# Tuning a nanobody against bleomycin resistance protein

The target is bleomycin resistance protein from Pseudomonadota: MEHAAPLHATIPVLASLDLDESAAFYSGRLGFTVASRTDDYLIATRDGCELHFWLCGERHIAENTSCYARGDVRALHAEFTQRGLVLPPPVERPWGMRELYVHDPHGNLLKFGEQILTP

The starting binder is a nanobody: QVQLQESGGGLVQPGGSLRLSCAASGRIFSDARMSWFRQAPGKEREFVAVAVIGSDYTFYADSVQGRFTVSRDDAKNTVYLQMNSLKPEDTAVYYCAIKQFSGGGRLKSYWGQGTQVTVSS

Residues are numbered sequentially along each chain, not by an antibody scheme. The site centers on a target helix bearing Asp20, Glu21, Ala24, Phe25, Gly28 and Arg29. Around it lie Leu17, Asp18, Arg37, the stretch from Leu55 to Arg59, and a loop with Pro105 and His106.

Every structure and outcome here is computed rather than measured. Each variant is built on the running best, and its substitutions are carried forward only if it takes that place.

## 1. Val50His/Phe59Gln

In the binder's CDR2, Val50 grazes the target's Glu21, while Phe59 rests against Glu21, Ala24, Phe25 and Arg29. In simulations of the complex, this variant binds far less favorably than the running best.

No reliable pose emerges. Losing the ring that covers the helix may hurt, as may crowding at position 50.

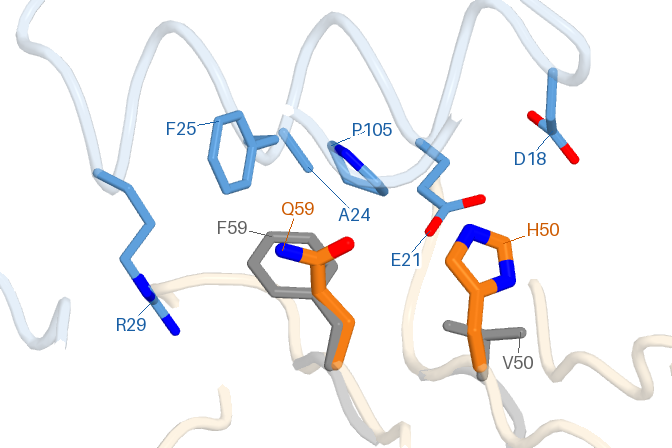
Val50His/Phe59Gln laid onto the earlier pose near target Glu21, Ala24, Phe25 and Arg29, with old side chains gray, new ones orange and target residues blue. Only one of the repeated predictions is pictured each time, with dashes for its possible hydrogen bonds; the text goes by what most predictions agree on, which may be fewer bonds.

## 2. Arg33Thr/Lys99Val

Arg33 in CDR1 forms a salt bridge with the target's Glu21. Lys99 in CDR3 forms another with Asp18 and hydrogen-bonds to the Leu17 backbone. Arg33Thr/Lys99Val likely disfavors complex formation.

The binder cannot be placed with confidence, plausibly because short, neutral side chains leave both target acids without partners.

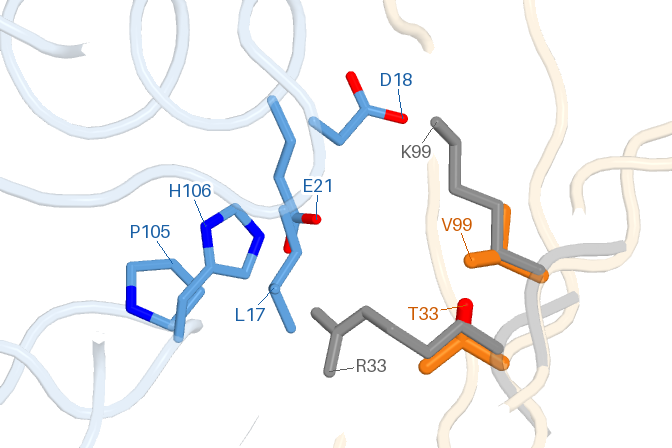
Arg33Thr/Lys99Val laid onto the earlier pose, near target Leu17, Asp18 and Glu21.

## 3. Val50Arg/Tyr57His

Both positions lie in CDR2 and face the target's Glu21, which Val50 brushes and Tyr57 hydrogen-bonds. Carrying this pair, the nanobody is probably a much weaker binder than the running best.

Its pose is uncertain. Arginine might seem a natural partner for Glu21, but position 50 may lack room for it, and the histidine could also contribute.

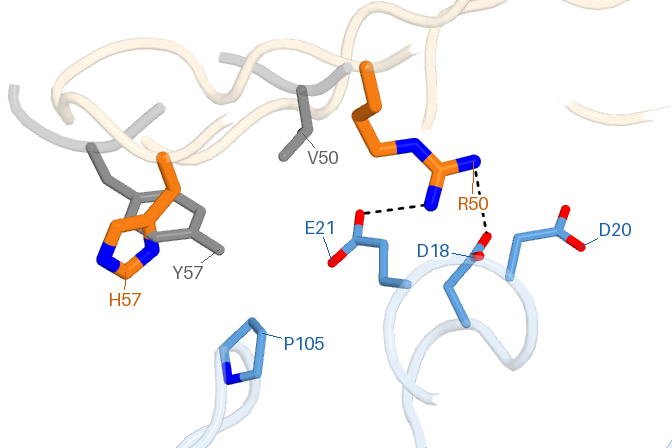
Val50Arg/Tyr57His near target Asp18, Asp20 and Glu21.

## 4. Leu107Phe

Leu107 in CDR3 lies against the target's Leu17 and Gly57, with a backbone-to-backbone hydrogen bond to Gly57. The variant is modelled to bind far less favorably than the running best.

This lone substitution leaves no dependable pose. Both side chains are hydrophobic, so shape is the likelier problem: a rigid ring may not fit where leucine does.

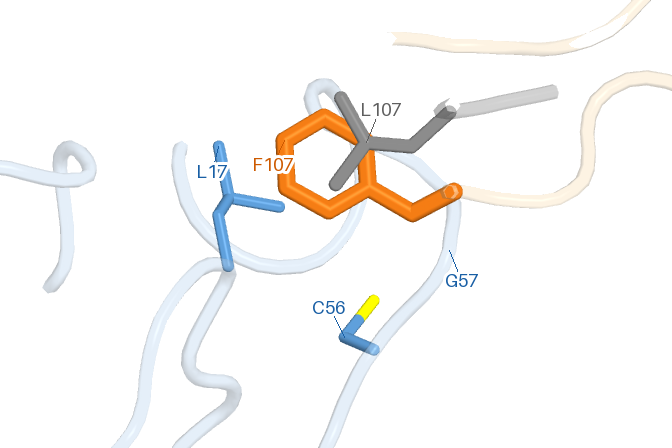
Leu107Phe beside target Leu17, Cys56 and Gly57.

## 5. Lys108Tyr

Lys108 in CDR3 makes no lasting contact with the target. Lys108Tyr likely favors complex formation, and this variant becomes the running best.

The tyrosine makes no lasting contact either, and the binder's Tyr57 loses its hydrogen bond to target Glu21. The contacts do not explain the gain, though an indirect effect on CDR3 shape is possible.

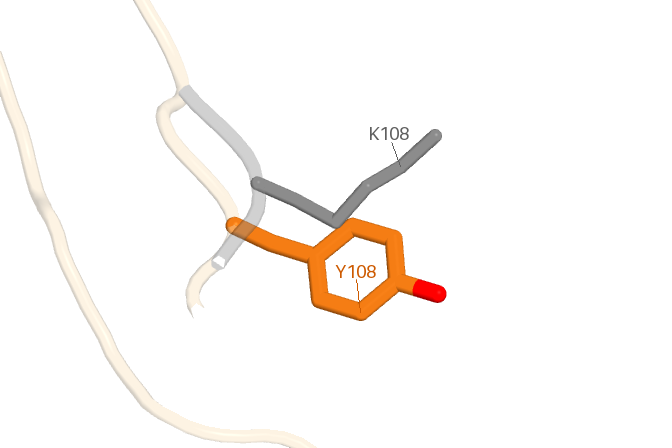
Lys108Tyr, with no target residue close enough to draw.

## 6. Val50Tyr/Phe101Tyr

Val50 lightly touches the target's Glu21, and Phe101 in CDR3 nestles against Leu17, Glu58 and Arg59. With these substitutions, the nanobody is probably a far weaker binder than the running best.

No trustworthy pose is found. Histidine, arginine and tyrosine at position 50 all accompany large losses, suggesting a tight space, although each comes with another change.

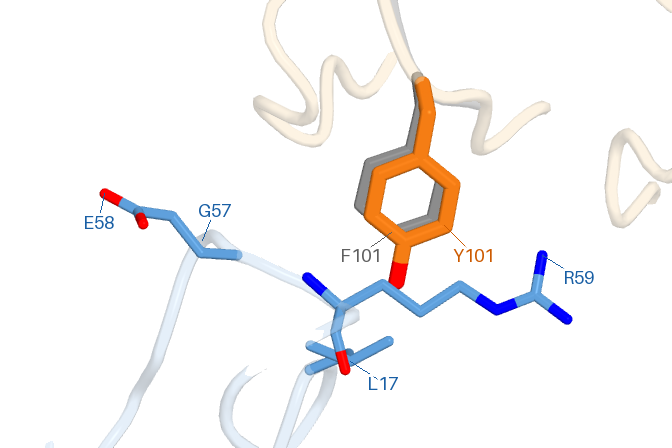
Phe101Tyr near target Leu17, Gly57, Glu58 and Arg59.

## 7. Asp31Glu/Tyr57Gln

Asp31 in CDR1 forms a salt bridge with the target's Arg59, and Tyr57 now leans on Pro105. In simulations, this variant binds far more favorably than the running best, and replaces it.

The pose shifts, and both new residues only graze target Arg59. The binder's Val50 settles against Glu21, Phe59 trades Arg29 for Pro105, and Asp62 rests on Arg29. In the framework, Arg45 loses its salt bridge to target Asp20, and Phe47 leaves that residue too. The gain may come from this overall reseating, and neither substitution can take sole credit.

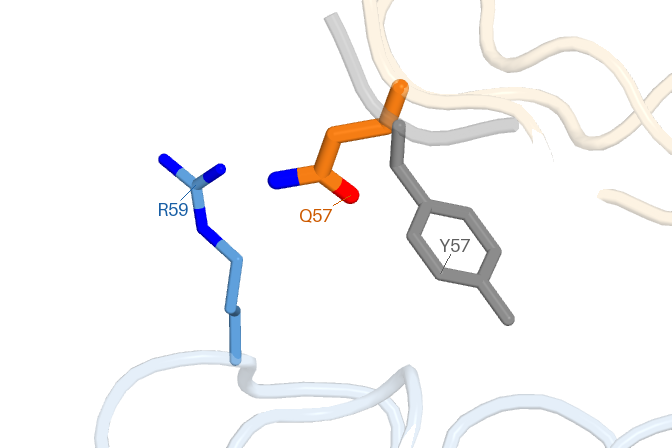
Tyr57Gln near target Arg59, with the old binder laid onto the new pose.

## 8. Lys99Tyr/Leu107Ile

In the shifted pose, Lys99 forms salt bridges with the target's Asp18 and Asp20, and Leu107 contacts Leu55. Lys99Tyr/Leu107Ile likely disfavors complex formation by a wide margin.

The complex has no well-defined pose. Tyrosine cannot balance the two acids, and isoleucine, branching closer to the backbone, may fit less well than leucine.

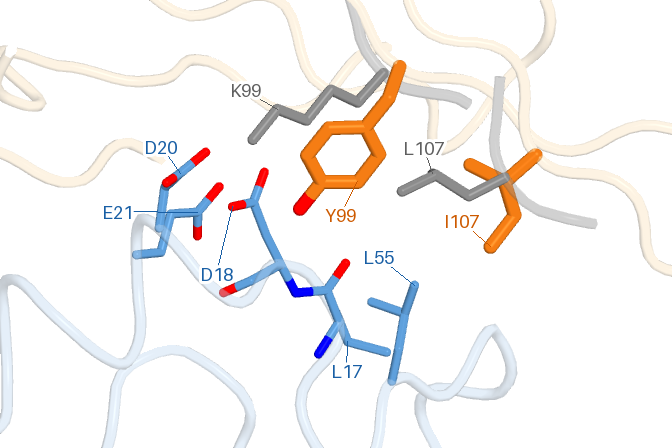
Lys99Tyr/Leu107Ile laid onto the earlier pose, near target Asp18, Asp20 and Leu55.

## 9. Glu31Asp/Lys99Arg

Glu31 just reaches the target's Arg59, while Lys99 pairs with Asp18 and Asp20. Carrying both substitutions, the nanobody is probably a much weaker binder than the running best.

Yet Asp31 regains its salt bridge to target Arg59, and Arg99 engages both acids. These contacts do not account for the loss, a reminder that an added salt bridge guarantees little.

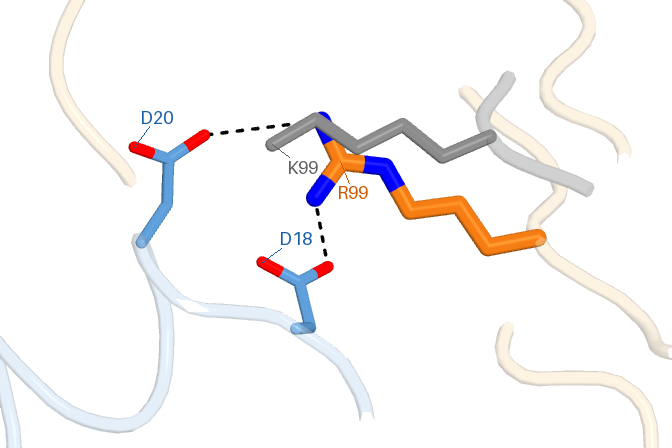
Lys99Arg beside target Asp18 and Asp20.

## 10. Arg33Met/Phe101Trp

Arg33 touches the target's Leu17 and forms a salt bridge with Glu21, while Phe101 covers Leu55, Cys56 and Gly57. The simulated variant binds far less favorably than the running best.

No convincing pose results. Methionine offers length without charge, and tryptophan may be too bulky for the patch beneath Phe101; either could be responsible.

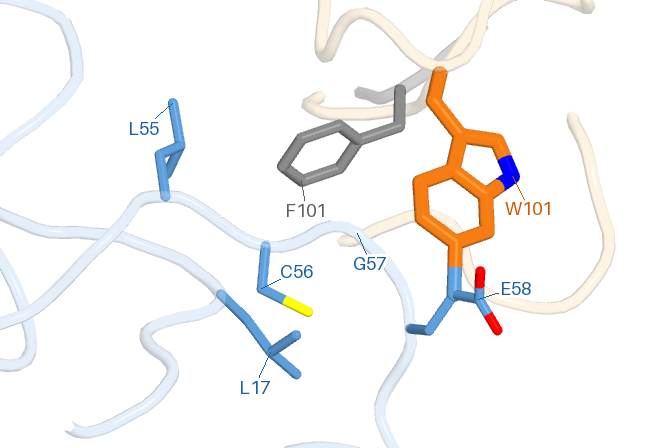
Phe101Trp near target Leu55, Cys56 and Gly57.

## 11. Glu31Arg/Phe59Leu

Glu31 skims the target's Arg59, and the binder's Phe59 spans Glu21, Ala24, Phe25 and Pro105. Glu31Arg/Phe59Leu likely disfavors complex formation strongly.

Arg31 finds a salt bridge to target Glu63 but presses against the like-charged Arg59. Leu59 keeps only Glu21 and Phe25. Elsewhere, the binder's Arg33 lies closer against Glu21, but Lys99 loses Asp20, Phe101 loses Leu55 and Asp62 slips off Arg29. Repulsion and thinner coverage of the helix may both contribute.

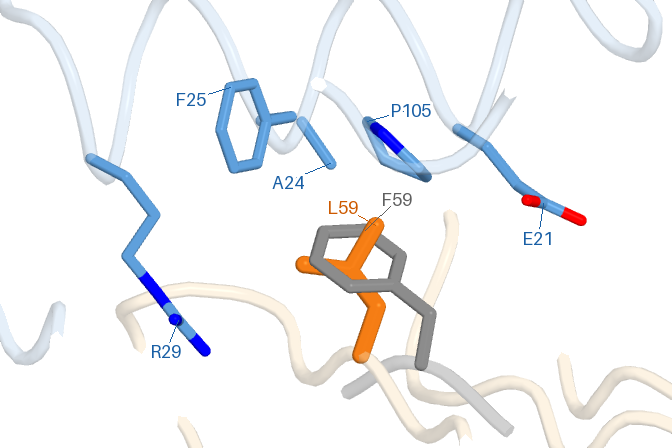
Phe59Leu among target Glu21, Ala24, Phe25 and Pro105.

## 12. Ile53Val/Lys99Arg

Ile53 in CDR2 has no persistent target contact, and Lys99 bridges the target's Asp18 and Asp20. Carrying this pair, the nanobody is probably a stronger binder, and it becomes the running best.

Val53 also stays clear of the target. Arg99 holds both salt bridges despite approaching the target's positive Arg37, and the binder's Arg33 now lies against Glu21 as well as pairing with it. Arginine's broad charged group may suit two neighboring acids. However, Lys99Arg also appears in variant 9, so its partner matters: Asp31 may hurt there, Val53 may help here, or both.

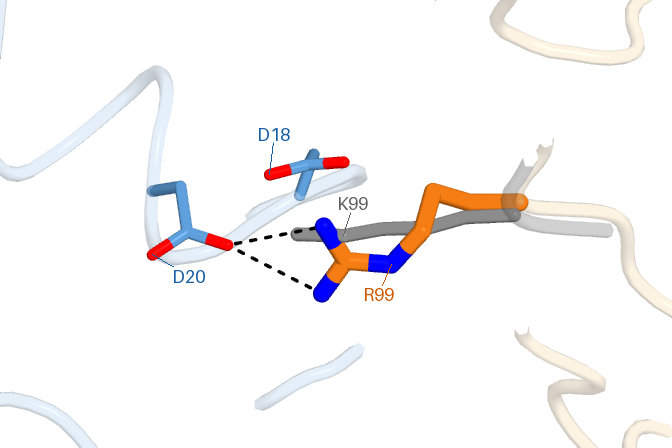
Lys99Arg with target Asp18 and Asp20.

## 13. Arg33Ile/Phe59Lys

Arg33 pairs with the target's Glu21, and Phe59 covers Glu21, Ala24, Phe25 and Pro105. In simulations, this variant binds much less favorably than the running best.

Its placement is unreliable. The pair removes a charge facing an acid and puts one on a largely nonpolar patch, and both are plausible costs.

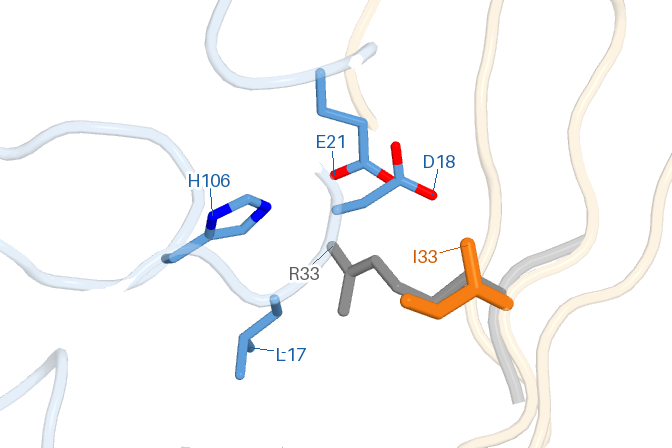
Arg33Ile laid onto the earlier pose, near target Leu17, Asp18 and Glu21.

## 14. Arg99Tyr

Arg99 forms salt bridges with the target's Asp18 and Asp20, close to Arg37. Arg99Tyr likely disfavors complex formation severely.

No confident placement remains. Because this substitution stands alone, it is the clearest hint that the two acids need a positive partner, though the ring's bulk may matter too.

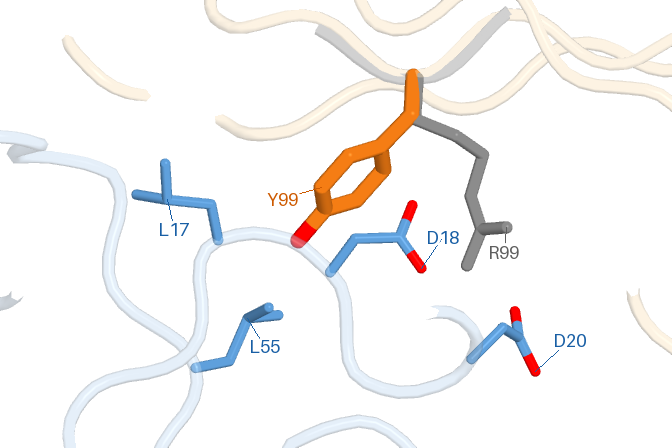
Arg99Tyr laid onto the earlier pose, near target Asp18 and Asp20.

## 15. Glu31Gln/Phe59Tyr

In the running best, Glu31 now forms a salt bridge with the target's Arg59, while Phe59 still spans the helix and Pro105. With this pair, the nanobody is probably a weaker binder.

Gln31 has no stable contact, and Tyr59 keeps target Phe25 and Pro105 but loses Glu21 and Ala24. Target Arg59 gains a hydrogen bond from the binder's Gln57 but also sits near its like-charged Arg33. The lost charge pair and the reduced ring contact may each cost something.

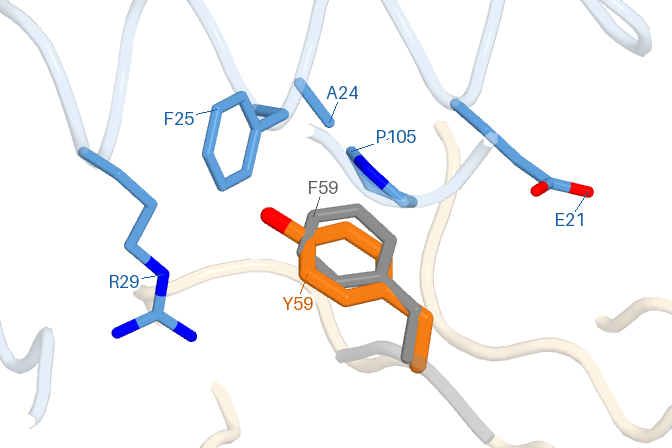
Phe59Tyr among target Glu21, Ala24, Phe25 and Pro105.

## 16. Arg99Lys/Leu107Val

Arg99 engages the target's Asp18 and Asp20, and Leu107 rests on Leu55. The variant is computed to bind far less favorably than the running best.

Lys99 reaches only Asp18, and Val107 makes no sustained contact. The binder's Phe47 picks up target Asp20, while Arg33 lies less snugly on Glu21. Lysine serves in earlier designs, so valine's shorter reach is a reasonable suspect, though it is not tested alone.

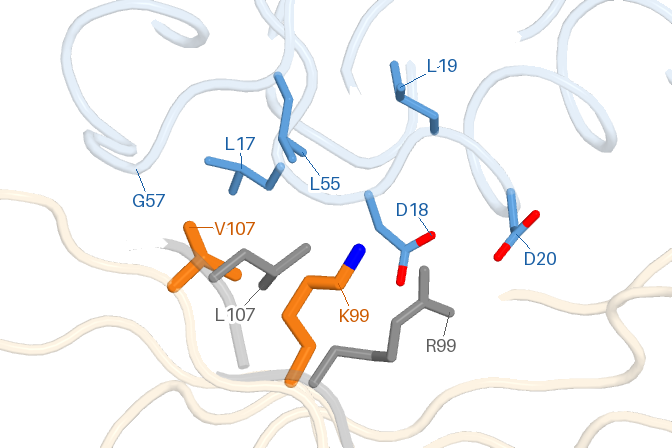
Arg99Lys/Leu107Val near target Asp18, Asp20 and Leu55.

## What the predictions favor

The overall best is variant 12, which carries Asp31Glu/Ile53Val/Tyr57Gln/Lys99Arg/Lys108Tyr and is predicted, with a confident interface, to bind far better than the start: QVQLQESGGGLVQPGGSLRLSCAASGRIFSEARMSWFRQAPGKEREFVAVAVVGSDQTFYADSVQGRFTVSRDDAKNTVYLQMNSLKPEDTAVYYCAIRQFSGGGRLYSYWGQGTQVTVSS

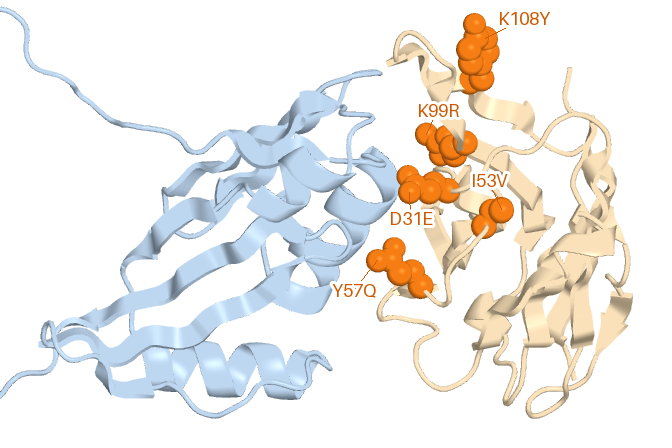
The final complex, with the target pale blue, the binder pale orange and side chains that differ from the start as orange spheres.

The predictions favor matched charges: binder Arg33 against target Glu21, a positive residue at 99 (arginine in the best design) against Asp18 and Asp20, and Glu31 against Arg59. They also favor closely fitted hydrophobic side chains, with binder Phe59 across the helix and Pro105, a small Val50 beside Glu21, Phe101 over Leu55 to Gly57, and Leu107 on Leu55.

The unchanged framework completes the interface. Its Phe37 and Phe47 lie on the target helix, while Tyr60, Asp62 and Gln65 gather around target Arg29. Tyr108 helps without a steady contact, and Val53 and Gln57 arrive only as members of successful pairs.

The clearest things to avoid are tyrosine at 99 and phenylalanine at 107. On the weaker evidence of paired substitutions, the predictions also discourage neutral residues at 33, larger ones at 50 or 101, shorter or β-branched ones at 107, and replacing Glu31 or Phe59.